# Mutating a minibinder against an HphA C-terminal domain

The surface we set out to cover was built mostly from β-strands, with an exposed strand edge and a mix of aromatic, aliphatic and charged side chains. It belonged to an HphA C-terminal domain-containing protein from Morganellaceae, and our binder was a 66-residue minibinder with two strands and two helices.

The target: MGIENQYIDIGQVPNAEVYFGEWAQKKPDKSDITHTVFYLGKDVTTNMPKNGTATYTVKGLSQYNGSNLLSGELVADFDSQKLNGSLSNSSLNIGIDANINNDAGFSGKATANGSVNGTTDGKFYGDAASSLAGIAKFDSDRNKDTAFGGNKQ

The starting binder: MFRRYRITFDSEEAYARFMSEFQRFLEEVRRRSDPESSEEWARIFRSFLRNASDYGATAVLEEEER

The predicted pose of the binder on its target:
């Protein structure tokens, strides 16, 4: 089945070589099961904070069409080693409930619209975890896969 | 401000050529955990964006406020 256009959408976290993106074949008549999300960043954090909290302003891409950018906040609690929050647009809310691990990574659970269960993973970048990027994946509804990234406030 | 790149393709062949190289690149970056290689990977990644036309692709840079 031929497709006239195929897209890759890539966002770059401000002031950082940290990227998050998606690709897919977009077809007029069906859900896109080829939807794939990724992240890539320079300078994985080597001096993660050991306590306290940080709030990250994040943006996200999920089947981006020019006007449906997701926005939100994620809060890292370095005492409990948790990363929690959400990002949304008018039709999609992505909830993140992850653990921060020893390699400046995070992994855990994601939800879409409060009802579709998935997973998340990502990394912190820069000095003292100044930036992050990651993905949320929903094996039962891949149209909702989301790539996200942002900076500490 | 966030920068956004949209890469579009004028054929399935252009998409296949670009994606073959791009996926291989991403697999290599994820396989290596060497922090000294991250500057090299950033340069290669920017090259994909800059040279998209070599694959019959068009990359458009859009910027957003924070």
């Amino acid at each position: 089945m031929g497709i006239e256009n195929q897209y890759i959408d890539i966002g770059q976290v401000p002031n950082a070589e940290v990227y998050f993106g998606e690709w897919a074949q977009k077809k007029p008549d069906k859900s896109d099961i080829t939807h794939t999300v990724f992240y890539l960043g320079k300078d994985v954090t080597t001096n993660m904070p050991k306590n306290g909290t940080a709030t990250y302003t994040v943006k996200g891409l999920s089947q981006y069409n020019g006007s449906n950018l997701l926005s939100g906040e994620l809060v890292a609690d370095f005492d409990s080693q948790k990363l929690n929050g959400s990002l949304s647009n008018s039709s999609l809310n992505i909830g993140i409930d992850a653990n921060i691990n020893n390699d400046a990574g995070f992994s855990g659970k994601a939800t879409a619209n409060g009802s579709v269960n998935g997973t998340t993973d990502g990394k912190f970048y820069g000095d003292a975890a100044s930036s992050l990027a990651g993905i949320a994946k929903f094996d039962s509804d891949r149209n909702k896969d989301t790539a996200f990234g942002g900076n500490k406030q | 401000m966030f920068r956004r790149y949209r890469i579009t393709f004028d054929s399935e062949e252009a998409y296949a050529r670009f994606m073959s190289e791009f996926q291989r690149f991403l697999e290599e970056v994820r396989r290596r955990s060497d922090p000294e290689s991250s500057e090299e990977w950033a340069r290669i990644f920017r090259s994909f964006l800059r040279n998209a036309s070599d694959y019959g692709a068009t990359a458009v840079l859009e910027e957003e406020e924070r």

The binder's first strand paired with the target's backbone at Ile8, Ile10 and Gln12, while its helices lay over the target's Tyr19, Trp23, Phe38 and Leu40. Every structure and binding effect here came from computer prediction, with nothing measured. Each round mutated the best design so far, which we called the reference.

## Round 1: R46D

We began in the second helix, where the binder's Arg46 rested against the target's Glu17 and formed a salt bridge with it. With aspartate there, predicted affinity fell. Asp46 found no lasting partner, and the binder shifted position. Replacing an attraction with a negative charge probably suited this acidic spot poorly.

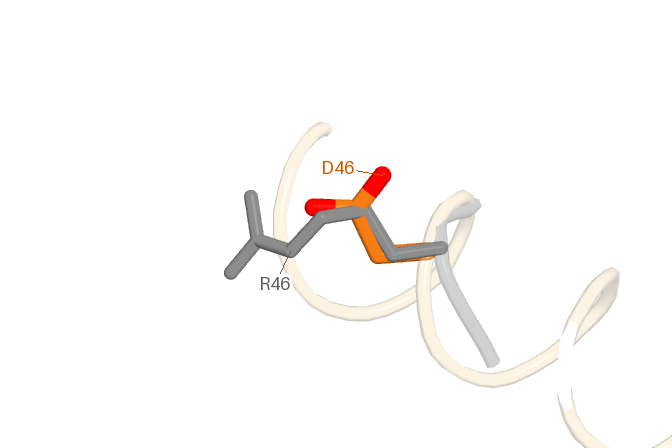
R46D, with the old binder laid onto the new pose and no target residue near enough to draw; close-ups show old side chains in gray, new ones in orange and target residues in blue. Here and below, any dashes link polar atoms that lie close in one sampled model; some don't hold up in repeat predictions, and the text doesn't count them.

## Round 2: F9L

The binder's Phe9, in the first strand, lay against the target's Ile8. Leucine was computed to be unfavorable. It still touched Ile8 and added a backbone hydrogen bond to the target's Gln6, but the binder's Phe2 lost some contacts. Perhaps the larger ring seated the strand better.

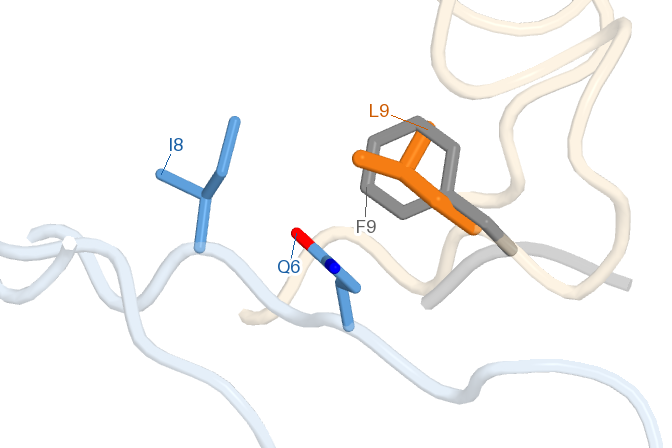
F9L beside the target's Gln6 and Ile8.

## Round 3: S38H + E63A

The binder's Ser38, in the second helix, touched the target's Lys42, while Glu63, in the second strand, had no consistent partner. Together the mutations left predicted affinity essentially unchanged, so we kept the reference. The binder shifted, His38 met the target's Val44 and Lys123, and Ala63 stayed unengaged. Gains and losses may have balanced.

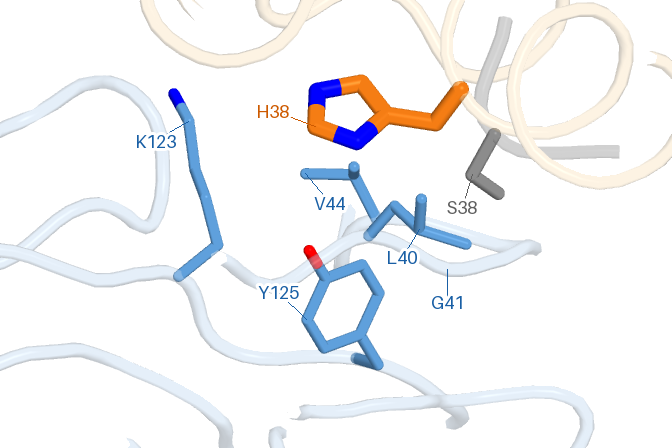
S38H, with the old binder laid onto the new pose, near the target's Gly41, Val44 and Lys123.

## Round 4: F2A

Near the start of the first strand, the binder's Phe2 nestled among the target's Val13, Pro14, Phe20, Lys59, Gly149 and Gly150. Alanine was expected to reduce affinity. It only grazed the target's Gln12 and Leu69, suggesting that a methyl group left too much of this pocket empty.

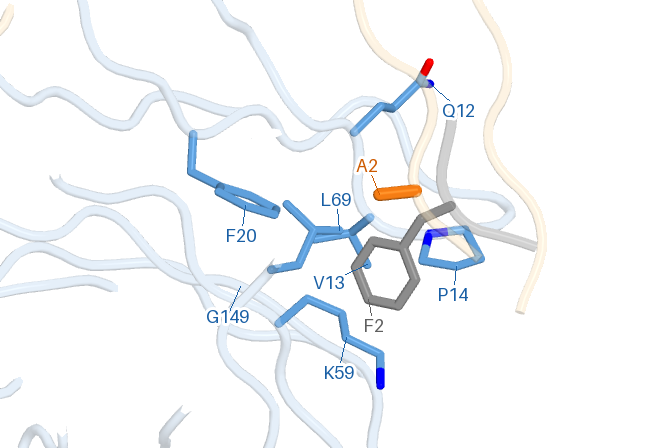
F2A among the target's Val13, Pro14, Phe20, Lys59 and Gly149.

## Round 5: Q23R

In the first helix, the binder's Gln23 leaned on the target's Trp23. With arginine, predicted affinity rose, and this design became the reference. Yet Arg23 only brushed the tryptophan. Arginine can interact well with aromatic rings, but the contacts here did not explain the gain.

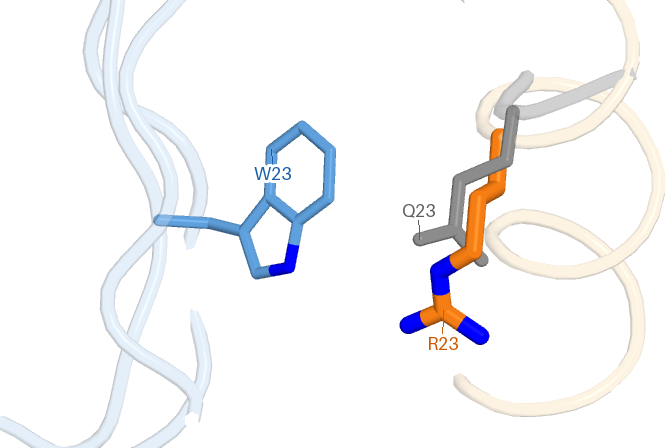
Q23R next to the target's Trp23.

## Round 6: S38H

In this reference, the binder's Ser38 touched the target's Lys42 and hydrogen-bonded to the backbone of Asp43. Histidine, now introduced alone, made the design less likely to bind, by the model. It again reached the target's Val44 and Lys123, giving up a hydrogen bond that may have mattered. Because the reference had changed since round 3, we could not conclude that E63A had compensated there.

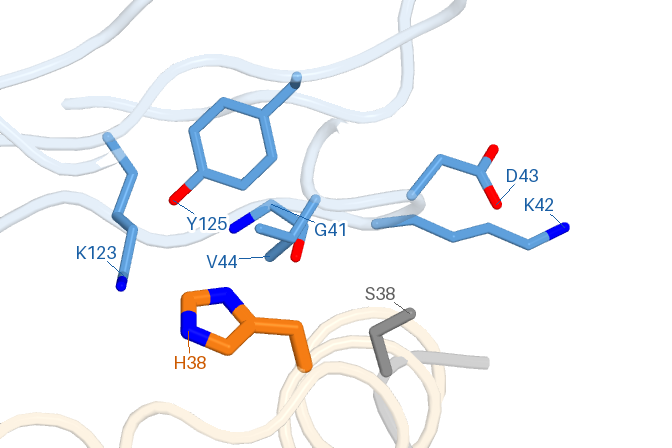
S38H near the target's Lys42, Asp43, Val44 and Lys123.

## Round 7: T8Y + D10E

The binder's Thr8, in the first strand, skimmed the target's Tyr7, and Asp10, in the following loop, skimmed Gly2. The pair was predicted to diminish binding. Tyr8 settled against the target's Tyr7 and Glu10 grazed Ile3, while the binder's Phe22 lost touch with the target's Ile8. We could not assign the cost to either mutation.

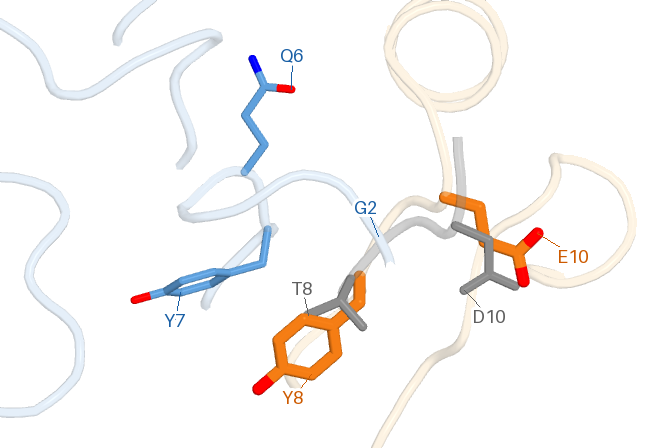
T8Y + D10E beside the target's Gly2, Gln6 and Tyr7.

## Round 8: R6V

Midway along the first strand, the binder's Arg6 lay on the target's Tyr7 and formed a salt bridge with Asp9. Predicted affinity dropped with valine. Although valine suits strands, it made only glancing contact with the target's Tyr7, Ile8 and Asp9, and probably lacked the necessary reach and charge.

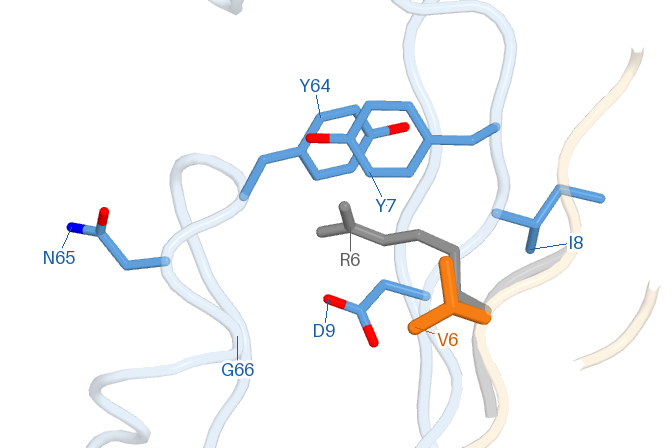
R6V alongside the target's Tyr7, Ile8 and Asp9.

## Round 9: R6K

Next, lysine replaced the same arginine, the partner of the target's Tyr7 and Asp9. This too was computed to be unfavorable. Lys6 kept the tyrosine contact but not the salt bridge. Both substitutions thus lost the link to Asp9, suggesting that arginine's length and forked guanidinium group mattered beyond charge alone.

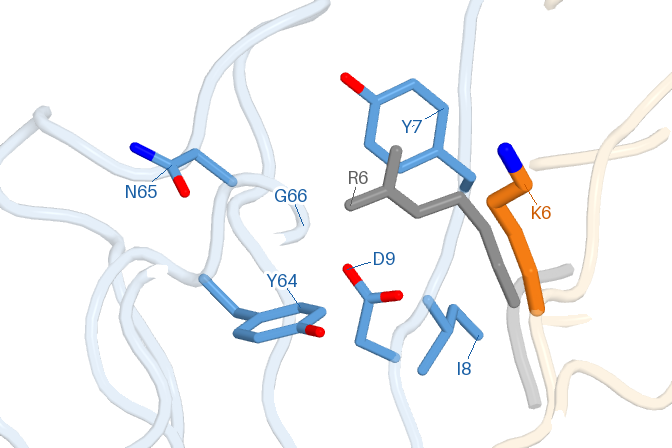
R6K alongside the target's Tyr7, Ile8 and Asp9.

## Round 10: F48L + V60T

Neither the binder's Phe48, in the second helix, nor Val60, in the second strand, made sustained contact with the target. The double mutation was expected to enhance affinity, and both changes entered the reference. The new residues also stayed off the target, but the binder's Phe22 and Phe25 gained contact with the target's Leu40 as some contacts with Ile8 disappeared. The binder may have repacked internally, though neither mutation could be credited alone.

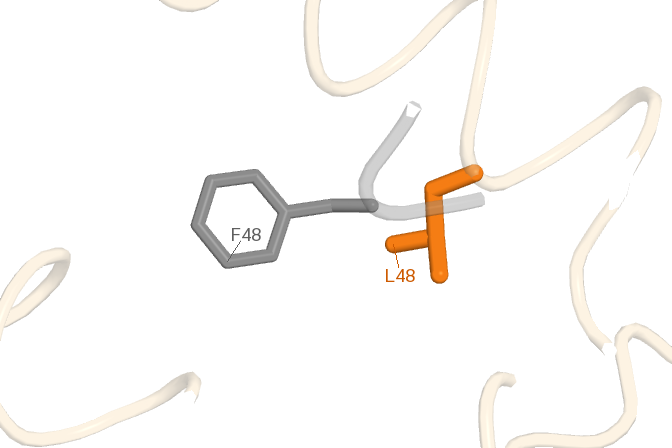
F48L, with no target residue near enough to draw.

## Round 11: M19Y

The binder's Met19, in the first helix, rested on the target's Trp23. Tyrosine sent predicted affinity sharply down. It still lay against Trp23, while the binder's Phe22 lost the target's Leu40. A rigid ring may have fitted less well than flexible methionine, although the contacts hardly explained so large a drop.

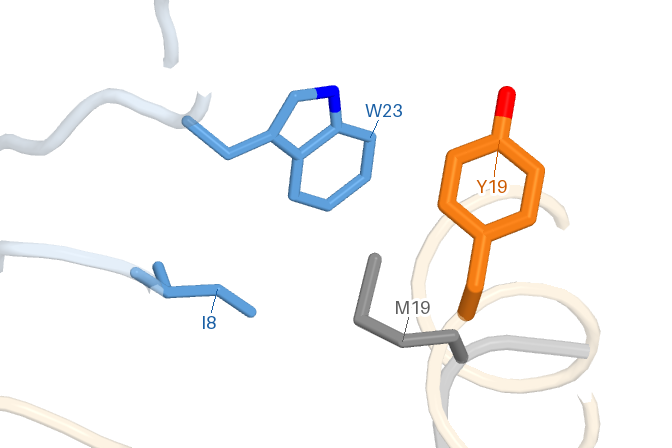
M19Y near the target's Ile8 and Trp23.

## Round 12: E64N

The binder's Glu64, in the second strand, had no regular partner on the target. Asparagine was predicted to diminish binding. It found no partner either, and the small contact changes elsewhere offered no clear explanation.

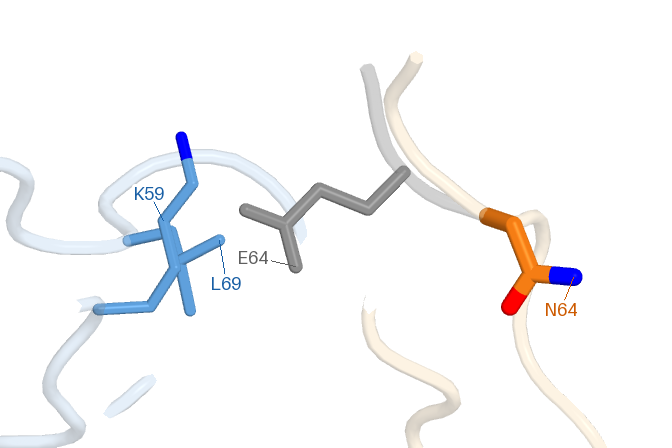
E64N near the target's Lys59 and Leu69.

## Round 13: A42L

In the second helix, the binder's Ala42 sat against the target's Tyr19, Leu40 and Gly41. Leucine was computed to be strongly unfavorable. It kept those neighbors and also reached the target's Lys42, but the binder's Ser38 lost the hydrogen bond it had been making to Gly41's backbone. The added bulk probably kept the helix from sitting close.

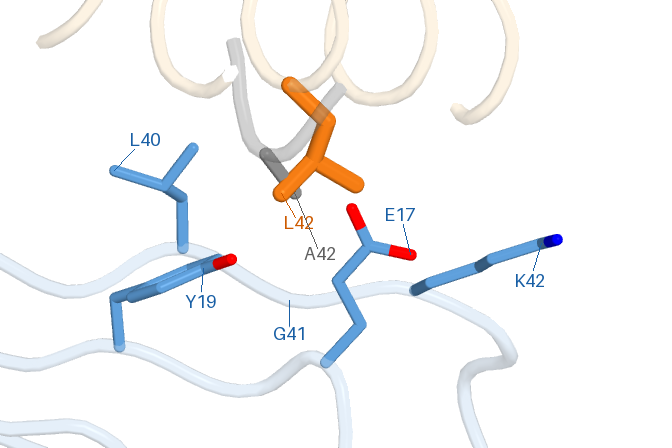
A42L against the target's Tyr19, Leu40, Gly41 and Lys42.

## Round 14: F22Y

The binder's Phe22, in the first helix, pressed against the target's Phe38 and Leu40. With tyrosine, the design was far less likely to bind, by the model. The ring kept both partners, so the likely culprit was its added hydroxyl, which is costly to bury in nonpolar surroundings without a hydrogen bond.

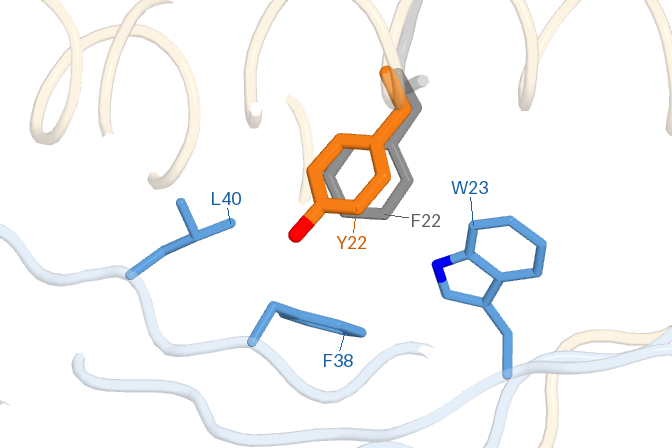
F22Y among the target's Trp23, Phe38 and Leu40.

## Round 15: R4F

Back in the first strand, the binder's Arg4 hydrogen-bonded to the target's Tyr64 and lay against both Tyr64 and Leu69. Phenylalanine was predicted to boost binding, and we carried it forward. Its ring settled among the target's Gly11, Phe20, Lys59, Leu61 and Leu69, while the binder's Arg6 gained a hydrogen bond to Tyr64's backbone. Filling this largely hydrophobic hollow probably outweighed losing the old polar contact.

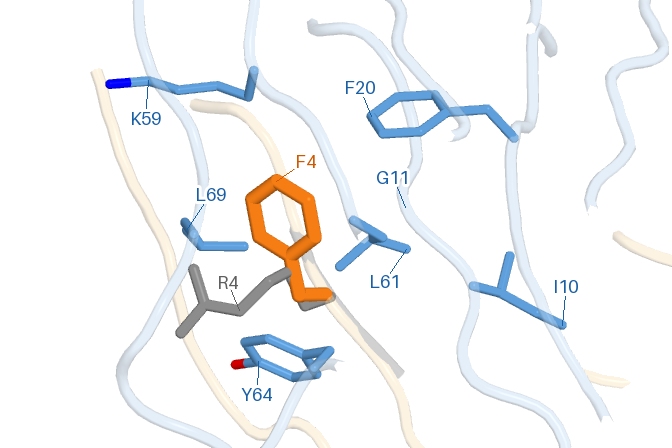
R4F among the target's Gly11, Phe20, Lys59, Leu61, Tyr64 and Leu69.

## Round 16: Y15F

The binder's Tyr15, in the first helix, touched the target's Gln6. Removing its hydroxyl was computed to be about neutral, and the reference stood. Phe15 kept Gln6 and also reached the target's Trp23, while the binder's Leu26 lost that tryptophan. The hydroxyl apparently contributed little.

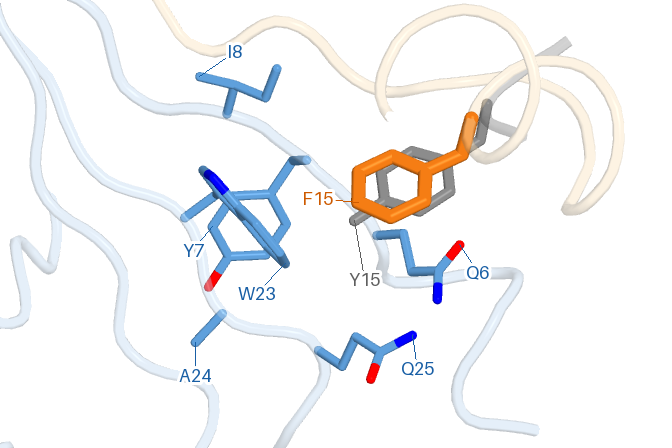
Y15F near the target's Gln6, Ile8 and Trp23.

## Round 17: R23Q + S38M

By now the binder's Arg23 rested on the target's Trp23, and Ser38 hydrogen-bonded to the backbone of the target's Gly41. With both replaced, predicted affinity fell steeply. Gln23 still lay on Trp23, but Met38 merely grazed Gly41, without the hydrogen bond. Rounds 5 and 6 suggested that both mutations could have contributed, in unknown shares.

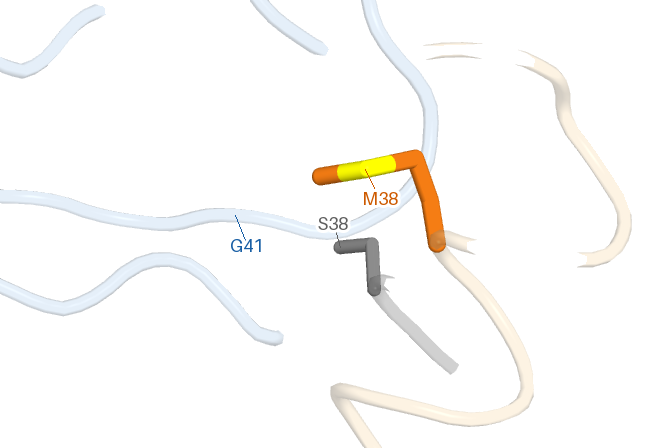
S38M beside the target's Gly41, with the old binder laid onto the new pose.

## Round 18: W41A

The binder's Trp41, in the second helix, covered the target's Leu40. Alanine was expected to reduce affinity greatly. It scarcely reached Leu40, and the binder's Ala42 lost contact with the target's Tyr19. Removing the large ring probably left a gap and may also have loosened the binder's own core.

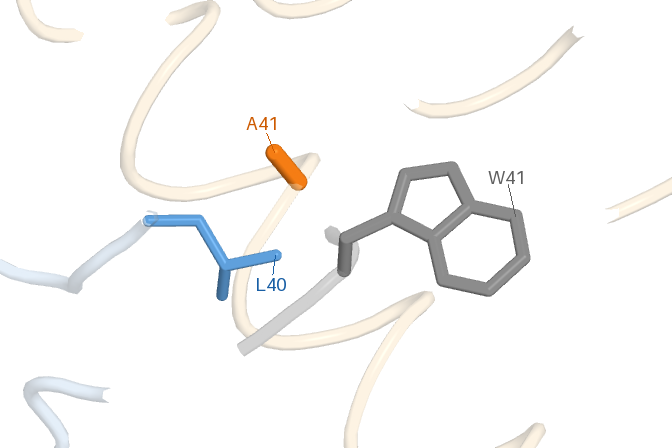
W41A beside the target's Leu40.

## The resulting design

The best design was the reference from round 15, carrying R4F + Q23R + F48L + V60T. By the model, it was far more likely to bind than the starting design, and its interface was predicted with confidence.

Its sequence: MFRFYRITFDSEEAYARFMSEFRRFLEEVRRRSDPESSEEWARIFRSLLRNASDYGATATLEEEER

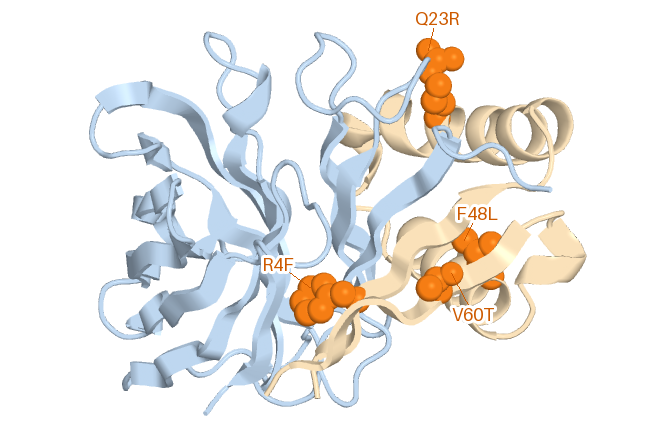
The whole final complex, with the target in pale blue, the binder in pale orange and side chains that differ from the start as orange spheres.

## What the predictions favored against this target

The predictions favored a binder strand paired with the target's Ile8, Ile10 and Gln12, anchored by phenylalanines. The binder's Phe2 filled the pocket by the target's Val13 and Pro14, Phe4 took the hollow by Phe20 and Leu61, and Phe9 covered Ile8. At binder position 6, arginine bridged to the target's Asp9 where lysine and valine did not.

Over the target's Tyr19, Trp23, Phe38 and Leu40, the model preferred closely fitted nonpolar side chains on the binder: flexible Met19, hydroxyl-free Phe22, large Trp41 and small Ala42. The binder's Leu26 and Phe45 also lay there but were never varied. At the margins it favored the binder's Arg23, a small hydrogen-bonding Ser38 and, for unclear reasons, Glu64. Position 15 accepted either tyrosine or phenylalanine, and Leu48 with Thr60 helped as a pair without touching the target.

The changes to avoid, by these predictions, were shrinking the binder's aromatic anchors, putting tyrosine at 19 or 22, adding bulk at 42, and placing an acid at 46 in place of the arginine that met the target's Glu17.